# Interface mutations in an antibody Fv against a Nocardia cold shock domain protein

Target, a cold shock domain-containing protein from Nocardia: MQGTVKWFDEVKEFGFIAAADGSADLLIEGRDLPEEIRPMLAEGCQVDFEVVVTAKGPTARQVLPVGMRPPAAQPPNADAAAETRARCA

Starting antibody Fv: VH: EVQLVQSGAEVKKPGSSVKVSCKASGYTLNSYSISWVRQAPGQGLEWMGEIFLIPDRTYYAQKFQGRVTITADESTSTAYMELSSLRSEDTAVYYCARGPIGPIYYFDYWGQGTLVTVSS VL: NFMLTQPHSVSESPGKTVTISCTRSSGSIGSYNVQWYQQRPGSAPTTVIYRNSERPSGVPDRFSGSIDSSSNSASLTISGLKTEDEADYYCQSFSSSGDHYVFGGGTKLTVL

Computed backbone of the complex, before any changes:
């Protein structure tokens, strides 16, 4: 699923995504984020994620900025990751 | 219209507990934080703690850790602050205050205050 | 944690300008936004400045806020003083460690 980061509070370690389909906002918890991704989640950053319904409501998991690719059998292209970081940061 | 309406004044004895309520109206309680701030007579403002309903988190000032409990009930749109083991220096006006959710860190609306007097 | 130090009191005549300082004891004043609250006797605080220099709707433009990195301080400036401005004023900032919300000690403004 795709959406846009509304905000992420690095001190309080949570935030919200506005879903692209107009559904309810999704919770992001800092413990579910890799350290390298957290500083990229500025307001307006476009992200891909998986939706999980928890006791706290709809939650985003495996959040990645759009254009950032997960590891494959070969190492991911470092230039592509750097480009994604620049667009979101 | 956003309003925070607090429970009435209380007189307590040392060693007892007090529970102050803060009823929110004009907005959805889980879309903002509620902080508790106190003011002793003739003194300044002192932050006590803050609650978020989603993701169900509470933060406390070091001074009050272990004596203060902040809770909220979404179904009644009411937040609560309970202070235990009361002492005379806990005599103060206790305010609830609403904060926008996010890394903004200010209070936009305040309750009217609740005077708690601790005397033997 | 850090402290925010304000003068205990300031006074000035109607129509004049007053500035209330708020000095941060450690770390940079620029790390987090500074807010200013007005408290009239017997009333709850109300916000007059947030995000260093922004005014909520209904706050007159004679209220202004600024920060100064060189003195590590924030300032609330009230021009065209009116007797209704007589109140206590508190600055507030945020700490990423320790107690999250930090208030200054407050300043009593007397308009004479």
């Amino acid at each position: 699923m795709q959406g846009t980061v509304k905000w992420f509070d690095e001190v309080k370690e949570f935030g919200f995504i506005a879903a692209a389909d107009g559904s309810a906002d999704l919770l992001i918890e800092g413990r579910d984020l890799p350290e390298e991704i957290r500083p990229m989640l500025a307001e307006g950053c476009q992200v891909d994620f998986e939706v999980v319904v928890t006791a706290k409501g709809p939650t985003a998991r495996q959040v990645l900025p759009v254009g950032m690719r997960p590891p494959a059998a070969q190492p991911p292209n470092a230039d592509a990751a750097a480009e994604t970081r620049a667009r979101c940061a | 219209e956003v309003q925070l309406v607090q429970s009435g004044a209380e007189v307590k004895k040392p060693g007892s507990s007090v529970k102050v309520s803060c009823k929110a109206s004009g907005y959805t309680l889980n879309s903002y934080s509620i902080s508790w701030v106190r003011q002793a007579p003739g003194q300044g403002l002192e932050w006590m703690g803050e609650i978020f309903l989603i993701p169900d988190r509470t933060y406390y000032a070091q001074k009050f850790q272990g004596r203060v409990t902040i809770t909220a009930d979404e179904s009644t749109s009411t937040a609560y602050m309970e202070l235990s083991s009361l002492r005379s220096e806990d005599t103060a006006v206790y305010y609830c205050a609403r904060g926008p959710i996010g890394p903004i860190y200010y209070f936009d609306y305040w309750g009217q205050g609740t005077l708690v007097t601790v005397s033997s | 944690n850090f402290m925010l130090t304000q003068p205990h009191s300031v006074s000035e005549s109607p129509g004049k300008t007053v500035t209330i300082s708020c000095t941060r004891s450690s770390g940079s004043i620029g790390s987090y936004n500074v807010q200013w609250y007005q408290q009239r006797p017997g009333s709850a605080p109300t916000t007059v400045i947030y995000r260093n220099s922004e005014r909520p709707s209904g706050v007159p433009d004679r209220f202004s806020g600024s920060i100064d990195s060189s003195s590590n301080s924030a300032s609330l400036t009230i021009s065209g003083l009116k007797t209704e401005d007589e109140a206590d004023y508190y600055c507030q900032s945020f700490s990423s460690s320790g107690d999250h919300y930090v208030f200054g000690g407050g300043t009593k403004l007397t308009v004479l």

The target site combines a hydrophobic strand surface (Trp7, Phe14, Phe16 and Leu27), the acidic residues Asp9 and Glu29, and a loop bearing Val11 and Lys12. CDR-H2 and CDR-H3 cover the strands, while CDR-H2 and CDR-L3 meet at the loop.

Binder residues are labelled heavy or light and numbered sequentially along each chain; unlabelled residues belong to the target. All structures and binding effects described here are computed rather than measured. The starting Fv serves as the initial parent sequence.

## 1. Heavy P55I and G102K

The heavy P55I and G102K variant is predicted to bind the target better. Heavy Ile55 keeps the proline's packing against Phe14 and Leu27 but loses its backbone hydrogen bond to Lys56. Heavy Lys102 rests against Trp7, which the glycine only grazes. Larger side chains may cover the hydrophobic surface more fully, although neither mutation is tested alone. Both are carried forward.

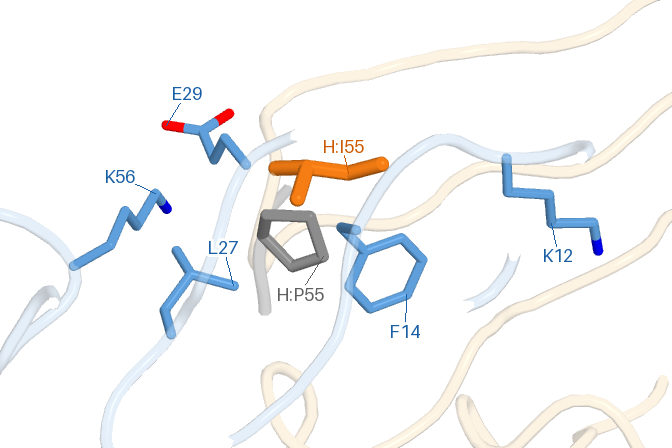
Heavy P55I near target Phe14, Leu27 and Lys56, with the old side chain gray, the new one orange and target residues blue. Only one of the repeated predictions is pictured each time, with dashes for its possible hydrogen bonds; the text follows the consensus of the predictions, so the two can differ.

## 2. Light Y101R

Compared with the parent sequence, the light Y101R variant has weaker predicted binding. The tyrosine in CDR-L3 brushes Lys12, whereas the arginine makes no lasting contact. The pose shifts: heavy Pro103 gains contacts, but heavy Tyr105 loses its hydrogen bond to Asp9 and light Phe94 leaves Val11 and Lys12. Repulsion between the arginine and Lys12 is a plausible cause. The parent sequence is kept.

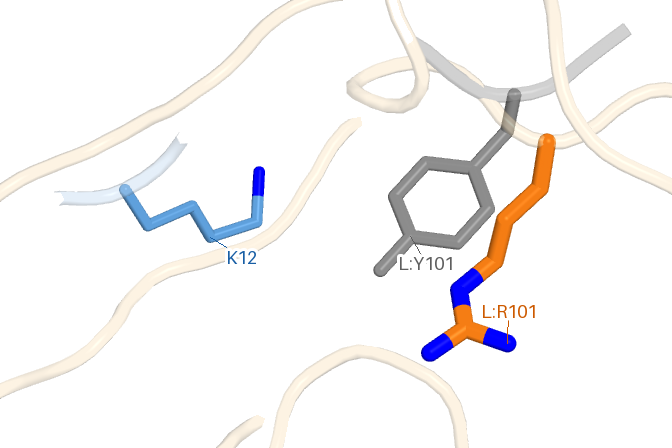
Light Y101R beside target Lys12.

## 3. Light F94Y and Y101A

Light F94Y and Y101A modify the binder together, and its predicted affinity holds steady. Light Tyr94 lacks the phenylalanine's packing against Val11 and Lys12, and light Ala101 gives up a marginal contact with Lys12. Heavy Pro103 gains contact with Lys12, while other CDR-H3 contacts with Trp7 and Asp9 lapse. The contacts do not explain why these losses are tolerated. Neither mutation is retained.

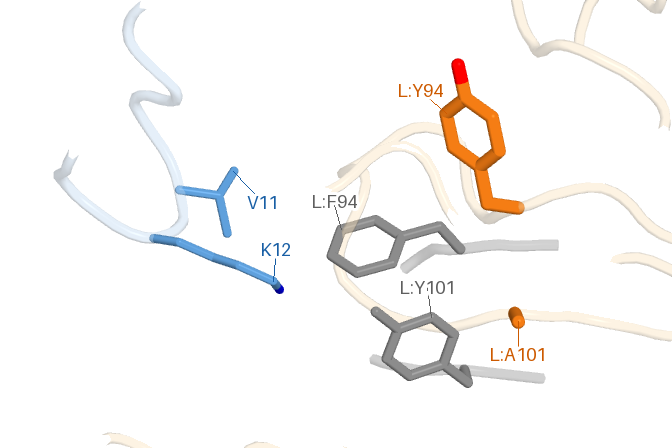
Light F94Y and Y101A near target Val11 and Lys12.

## 4. Heavy Y59A and Y105N

Carrying heavy Y59A and Y105N, the binder falls far below the parent sequence in predicted binding. In the parent, heavy Tyr59 lies against Lys12 and hydrogen-bonds to its backbone, and heavy Tyr105 hydrogen-bonds to Asp9. The shorter replacements probably cannot span these distances, but the variant cannot be placed reliably on the target. It is set aside.

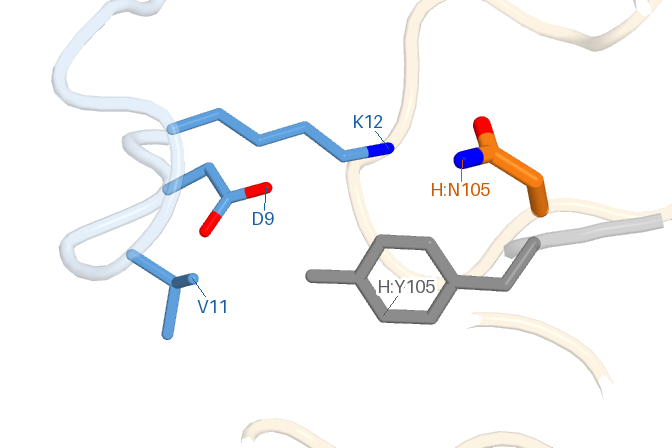
Heavy Y105N with target Asp9, Val11 and Lys12.

## 5. Heavy E50Y and I101Q

Introducing heavy E50Y and I101Q gives a large decline in predicted binding. Heavy Glu50 forms a salt bridge with Lys12 in the parent, and heavy Ile101 sits against Trp7, Phe14 and Phe16. The variant's pose is too uncertain to assign contacts. Removing the charge pair and placing a polar amide on aromatic rings could both contribute. The parent sequence stands.

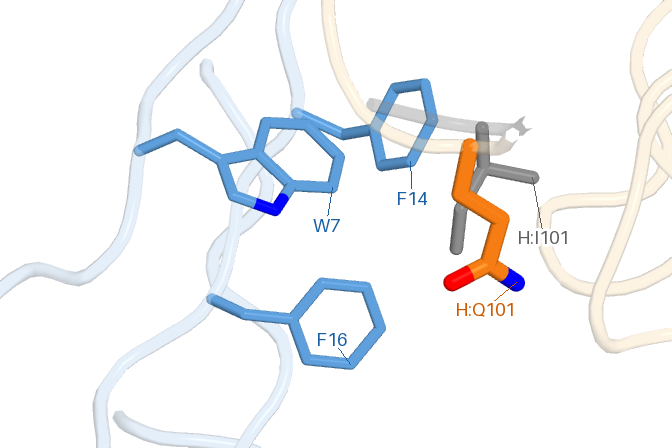
Heavy I101Q, laid onto the parent pose, with target Trp7, Phe14 and Phe16.

## 6. Heavy I101L

Heavy I101L registers as a predicted affinity gain. The leucine in CDR-H3 stays against Trp7 and Phe14, although both this position and heavy Ile54 lose contact with Phe16. Moving the side-chain branch away from the backbone may improve the fit to the rings, but the contacts alone do not account for the gain. The mutation joins the parent sequence.

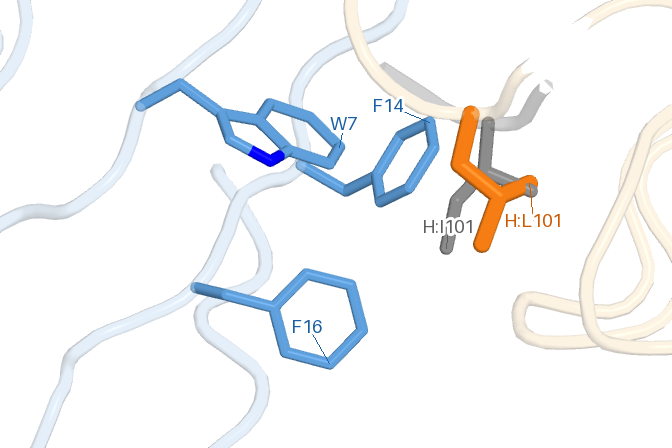
Heavy I101L with target Trp7, Phe14 and Phe16.

## 7. Heavy E50W

The heavy E50W variant is predicted to bind far worse. The tryptophan in CDR-H2 touches Lys12 but cannot replace the glutamate's salt bridge. Despite some new packing elsewhere, heavy Tyr59 and light Phe94 no longer pack against Lys12, and heavy Arg57 loses its salt bridge to Glu29. This suggests that the position needs a compact countercharge more than aromatic bulk. The glutamate is kept.

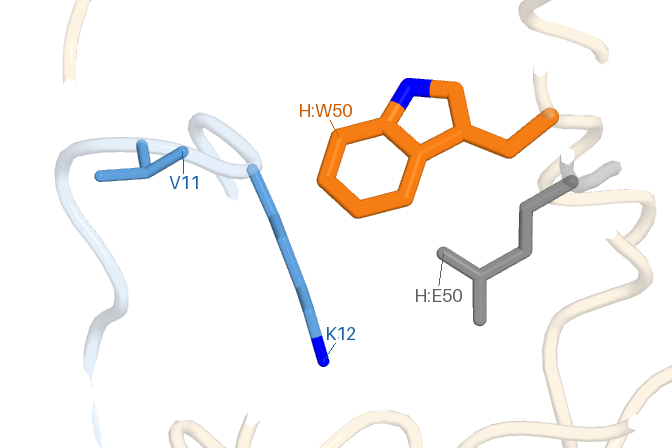
Heavy E50W near target Val11 and Lys12.

## 8. Light H100I

Relative to the parent sequence, the light H100I variant shows much weaker modelled binding. The histidine in CDR-L3 skims Val11 and Lys12, and the isoleucine holds neither. In CDR-H2, heavy Ile54 replaces heavy Ile55 on Leu27, heavy Arg57 loses its salt bridge to Glu29, and heavy Tyr59 loses its bond to the Lys12 backbone. A β-branched residue here may disturb how the whole Fv seats. The mutation is dropped.

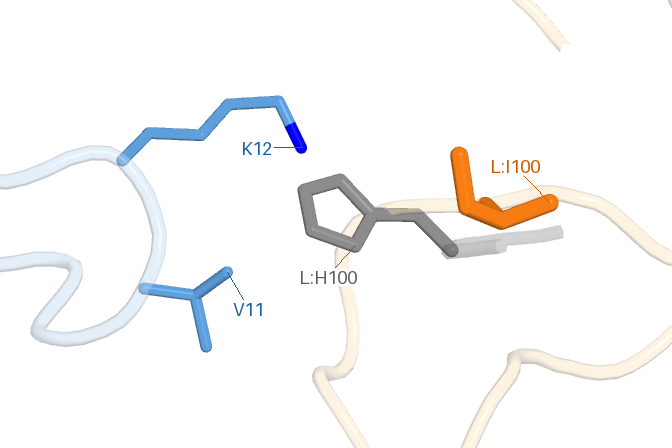
Light H100I near target Val11 and Lys12.

## 9. Heavy L29F and F107L

When heavy L29F and F107L modify the binder, its expected affinity falls. Neither position, in CDR-H1 and CDR-H3 respectively, contacts the target consistently before or after. Yet the salt bridges to Lys12 and Glu29 disappear, as does heavy Tyr105 packing against Asp9. The effect is presumably indirect, through the packing that supports the loops. The parent sequence is unchanged.

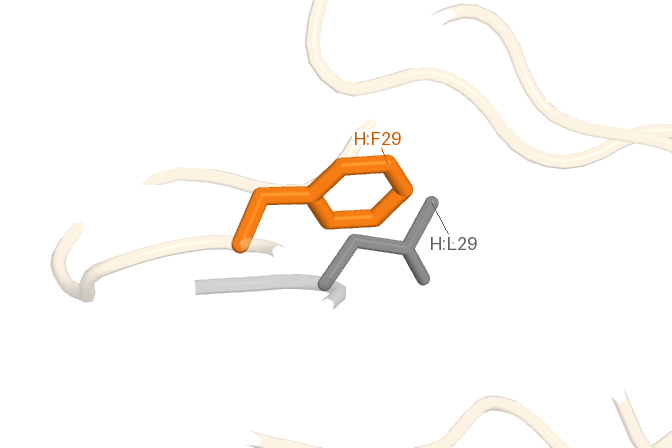
Heavy L29F, with no target residue close enough to be drawn.

## 10. Heavy Y59P and L101I

With heavy Y59P and L101I, the binder is predicted to underperform the parent sequence by a wide margin. No reliable pose emerges. Proline cannot reproduce the hydrogen bond from heavy Tyr59 to the Lys12 backbone and may distort CDR-H2. Heavy L101I also reverses a favorable change against Trp7 and Phe14, so both mutations may share the cost. Neither is carried forward.

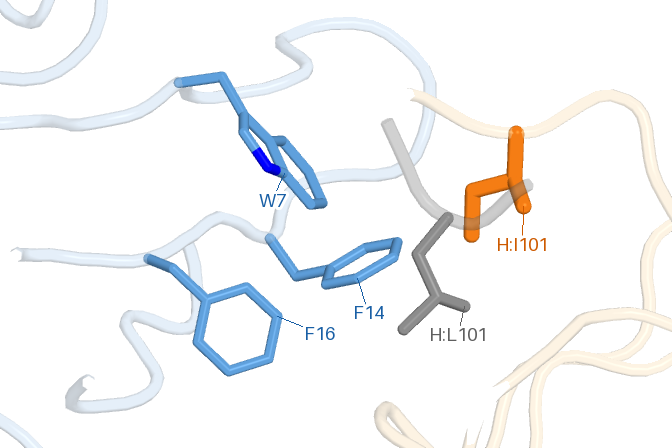
Heavy L101I, laid onto the parent pose, with target Trp7, Phe14 and Phe16.

## 11. Heavy Y105D and light F94Y

Introducing heavy Y105D and light F94Y produces a steep decline in computed binding. Heavy Asp105 loses the tyrosine's hydrogen bond and packing with Asp9, and light Tyr94 holds Lys12 but not Val11. Heavy Lys102 gains a salt bridge to Glu43, while contacts with Trp7, Leu27 and Glu29 are lost. Because light F94Y is tolerated in variant 3, albeit in another background, repulsion between heavy Asp105 and Asp9 seems the likelier cause. The parent sequence is kept.

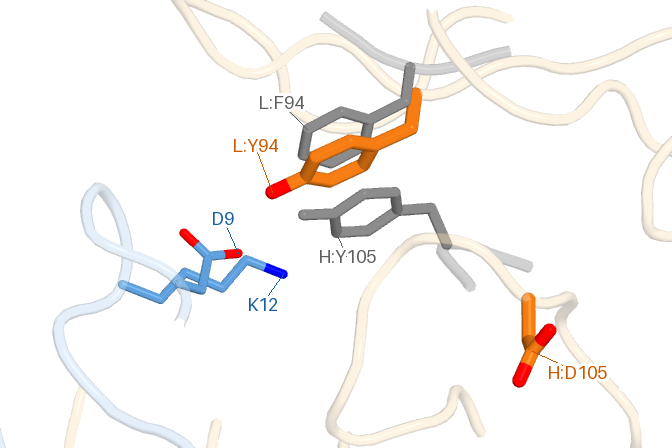
Light F94Y and heavy Y105D near target Asp9 and Lys12, with the parent laid onto the new pose.

## 12. Heavy F52Y and light H100W

For heavy F52Y with light H100W, the prediction is an affinity gain. Heavy Tyr52 preserves the ring's packing against Lys12 and Phe14 and adds a hydrogen bond to Lys12. Light Trp100 lies against Val11 and Lys12, which the histidine scarcely reaches. Heavy Tyr105 also takes up packing against Lys12 as heavy Tyr59 gives it up. The two chains appear to enclose the lysine more fully, and both mutations enter the parent sequence.

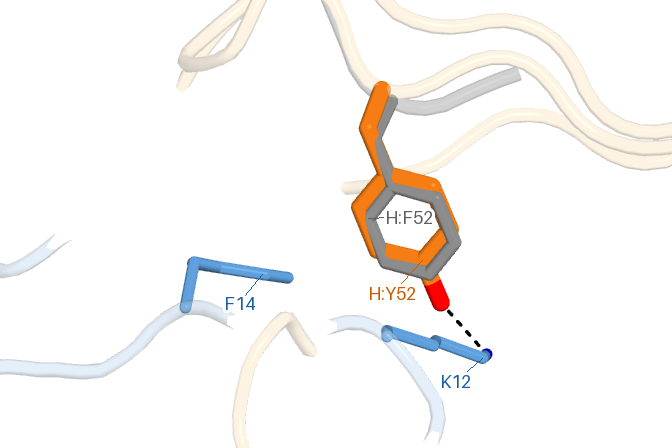
Heavy F52Y with target Lys12 and Phe14.

## 13. Heavy Y52F and P103N

The heavy Y52F and P103N variant is expected to bind much worse. Heavy Phe52 keeps its packing but lacks the hydroxyl that bonds to Lys12, and heavy Asn103 loses the proline's contacts with Trp7 and Asp9. The salt bridges to Lys12 and Glu29 also break. The proline may help hold CDR-H3 in shape, although its effect is not isolated. Both mutations are discarded.

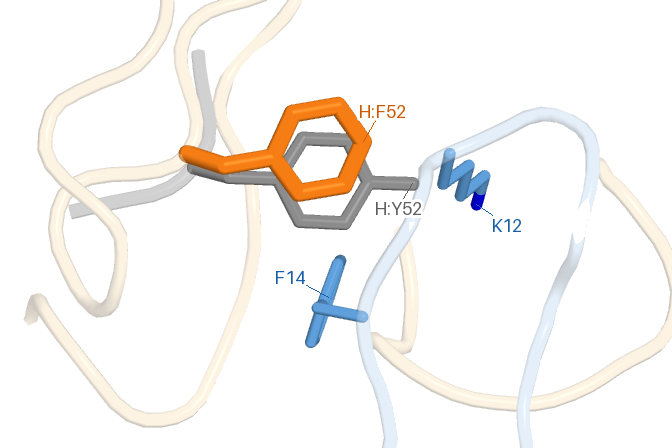
Heavy Y52F with target Lys12 and Phe14.

## 14. Heavy K102F and Y105W

Against the parent sequence, the heavy K102F and Y105W variant has far weaker predicted binding. Heavy Phe102 still meets Trp7, and heavy Trp105 keeps the hydrogen bond to Asp9 and the packing against Asp9 and Lys12. The local contacts therefore do not explain the result. Heavy Arg57 does lose its salt bridge to Glu29, perhaps because a bulkier CDR-H3 alters the fit. The parent sequence stands.

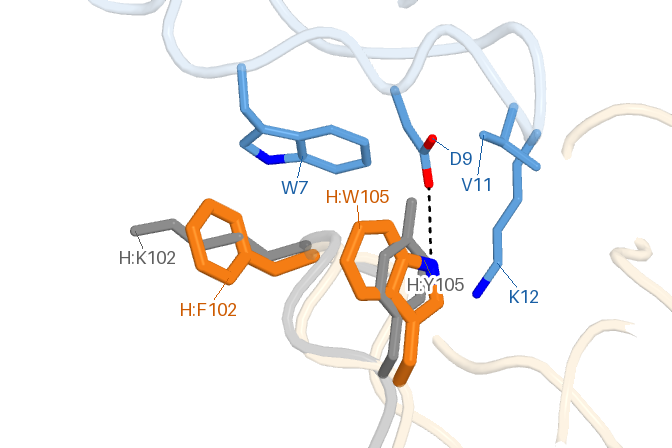
Heavy Y105W and K102F with target Trp7, Asp9, Val11 and Lys12.

## 15. Light W100S

With light W100S as the only modification, modelled affinity falls. The small serine loses the tryptophan's contacts with Val11 and Lys12, and heavy Tyr52 no longer hydrogen-bonds to that lysine. New Lys12 contacts, including a salt bridge from light Asp99, apparently do not compensate. This supports a contribution from the tryptophan itself, which is retained.

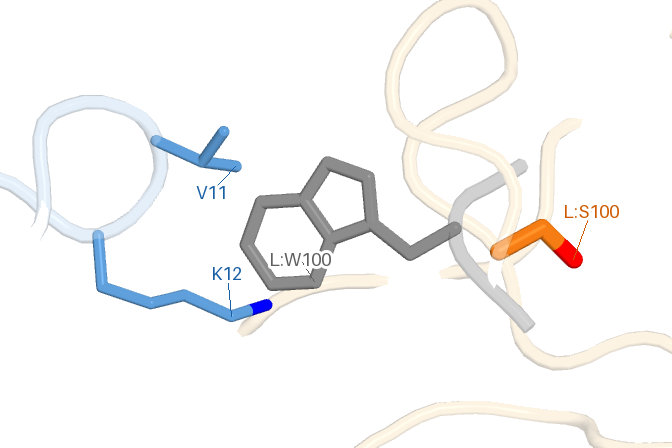
Light W100S near target Val11 and Lys12.

## The resulting design and what the predictions favor

Variant 12 is the best overall, carrying heavy F52Y, P55I, I101L and G102K with light H100W. It is predicted to bind far better than the starting Fv, and its interface is modelled with moderate confidence.

Final sequence: VH: EVQLVQSGAEVKKPGSSVKVSCKASGYTLNSYSISWVRQAPGQGLEWMGEIYLIIDRTYYAQKFQGRVTITADESTSTAYMELSSLRSEDTAVYYCARGPLKPIYYFDYWGQGTLVTVSS VL: NFMLTQPHSVSESPGKTVTISCTRSSGSIGSYNVQWYQQRPGSAPTTVIYRNSERPSGVPDRFSGSIDSSSNSASLTISGLKTEDEADYYCQSFSSSGDWYVFGGGTKLTVL

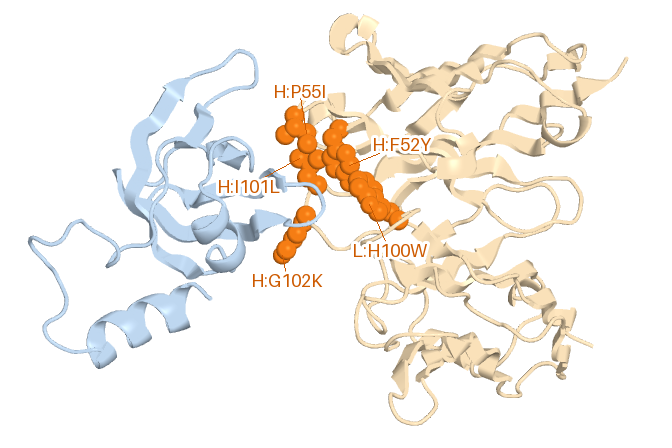
The final complex, with the target pale blue, the binder pale orange and side chains that differ from the start as orange spheres.

The predictions favor a binder that surrounds target Lys12. Heavy Glu50 supplies the countercharge, heavy Tyr52, heavy Tyr59 and light Tyr101 supply hydrogen bonds, and the rings of light Phe94 and light Trp100 cover both Lys12 and Val11.

On the hydrophobic strands, they favor aliphatic packing from heavy Ile55, heavy Leu101, heavy Pro103 and the long side chain of heavy Lys102. The acidic residues are best met by heavy Tyr105 at Asp9 and heavy Arg57 at Glu29, whose salt bridge is missing from many variants with weaker predicted binding.

The predictions disfavor like charges beside Lys12 or Asp9, aromatic replacements for heavy Glu50, and isoleucine or serine at light position 100. Paired mutations also argue, less directly, against removing the ring of heavy Tyr59, putting polar amides or extra aromatic bulk at the CDR-H3 contacts, and altering the residues that may support the loops.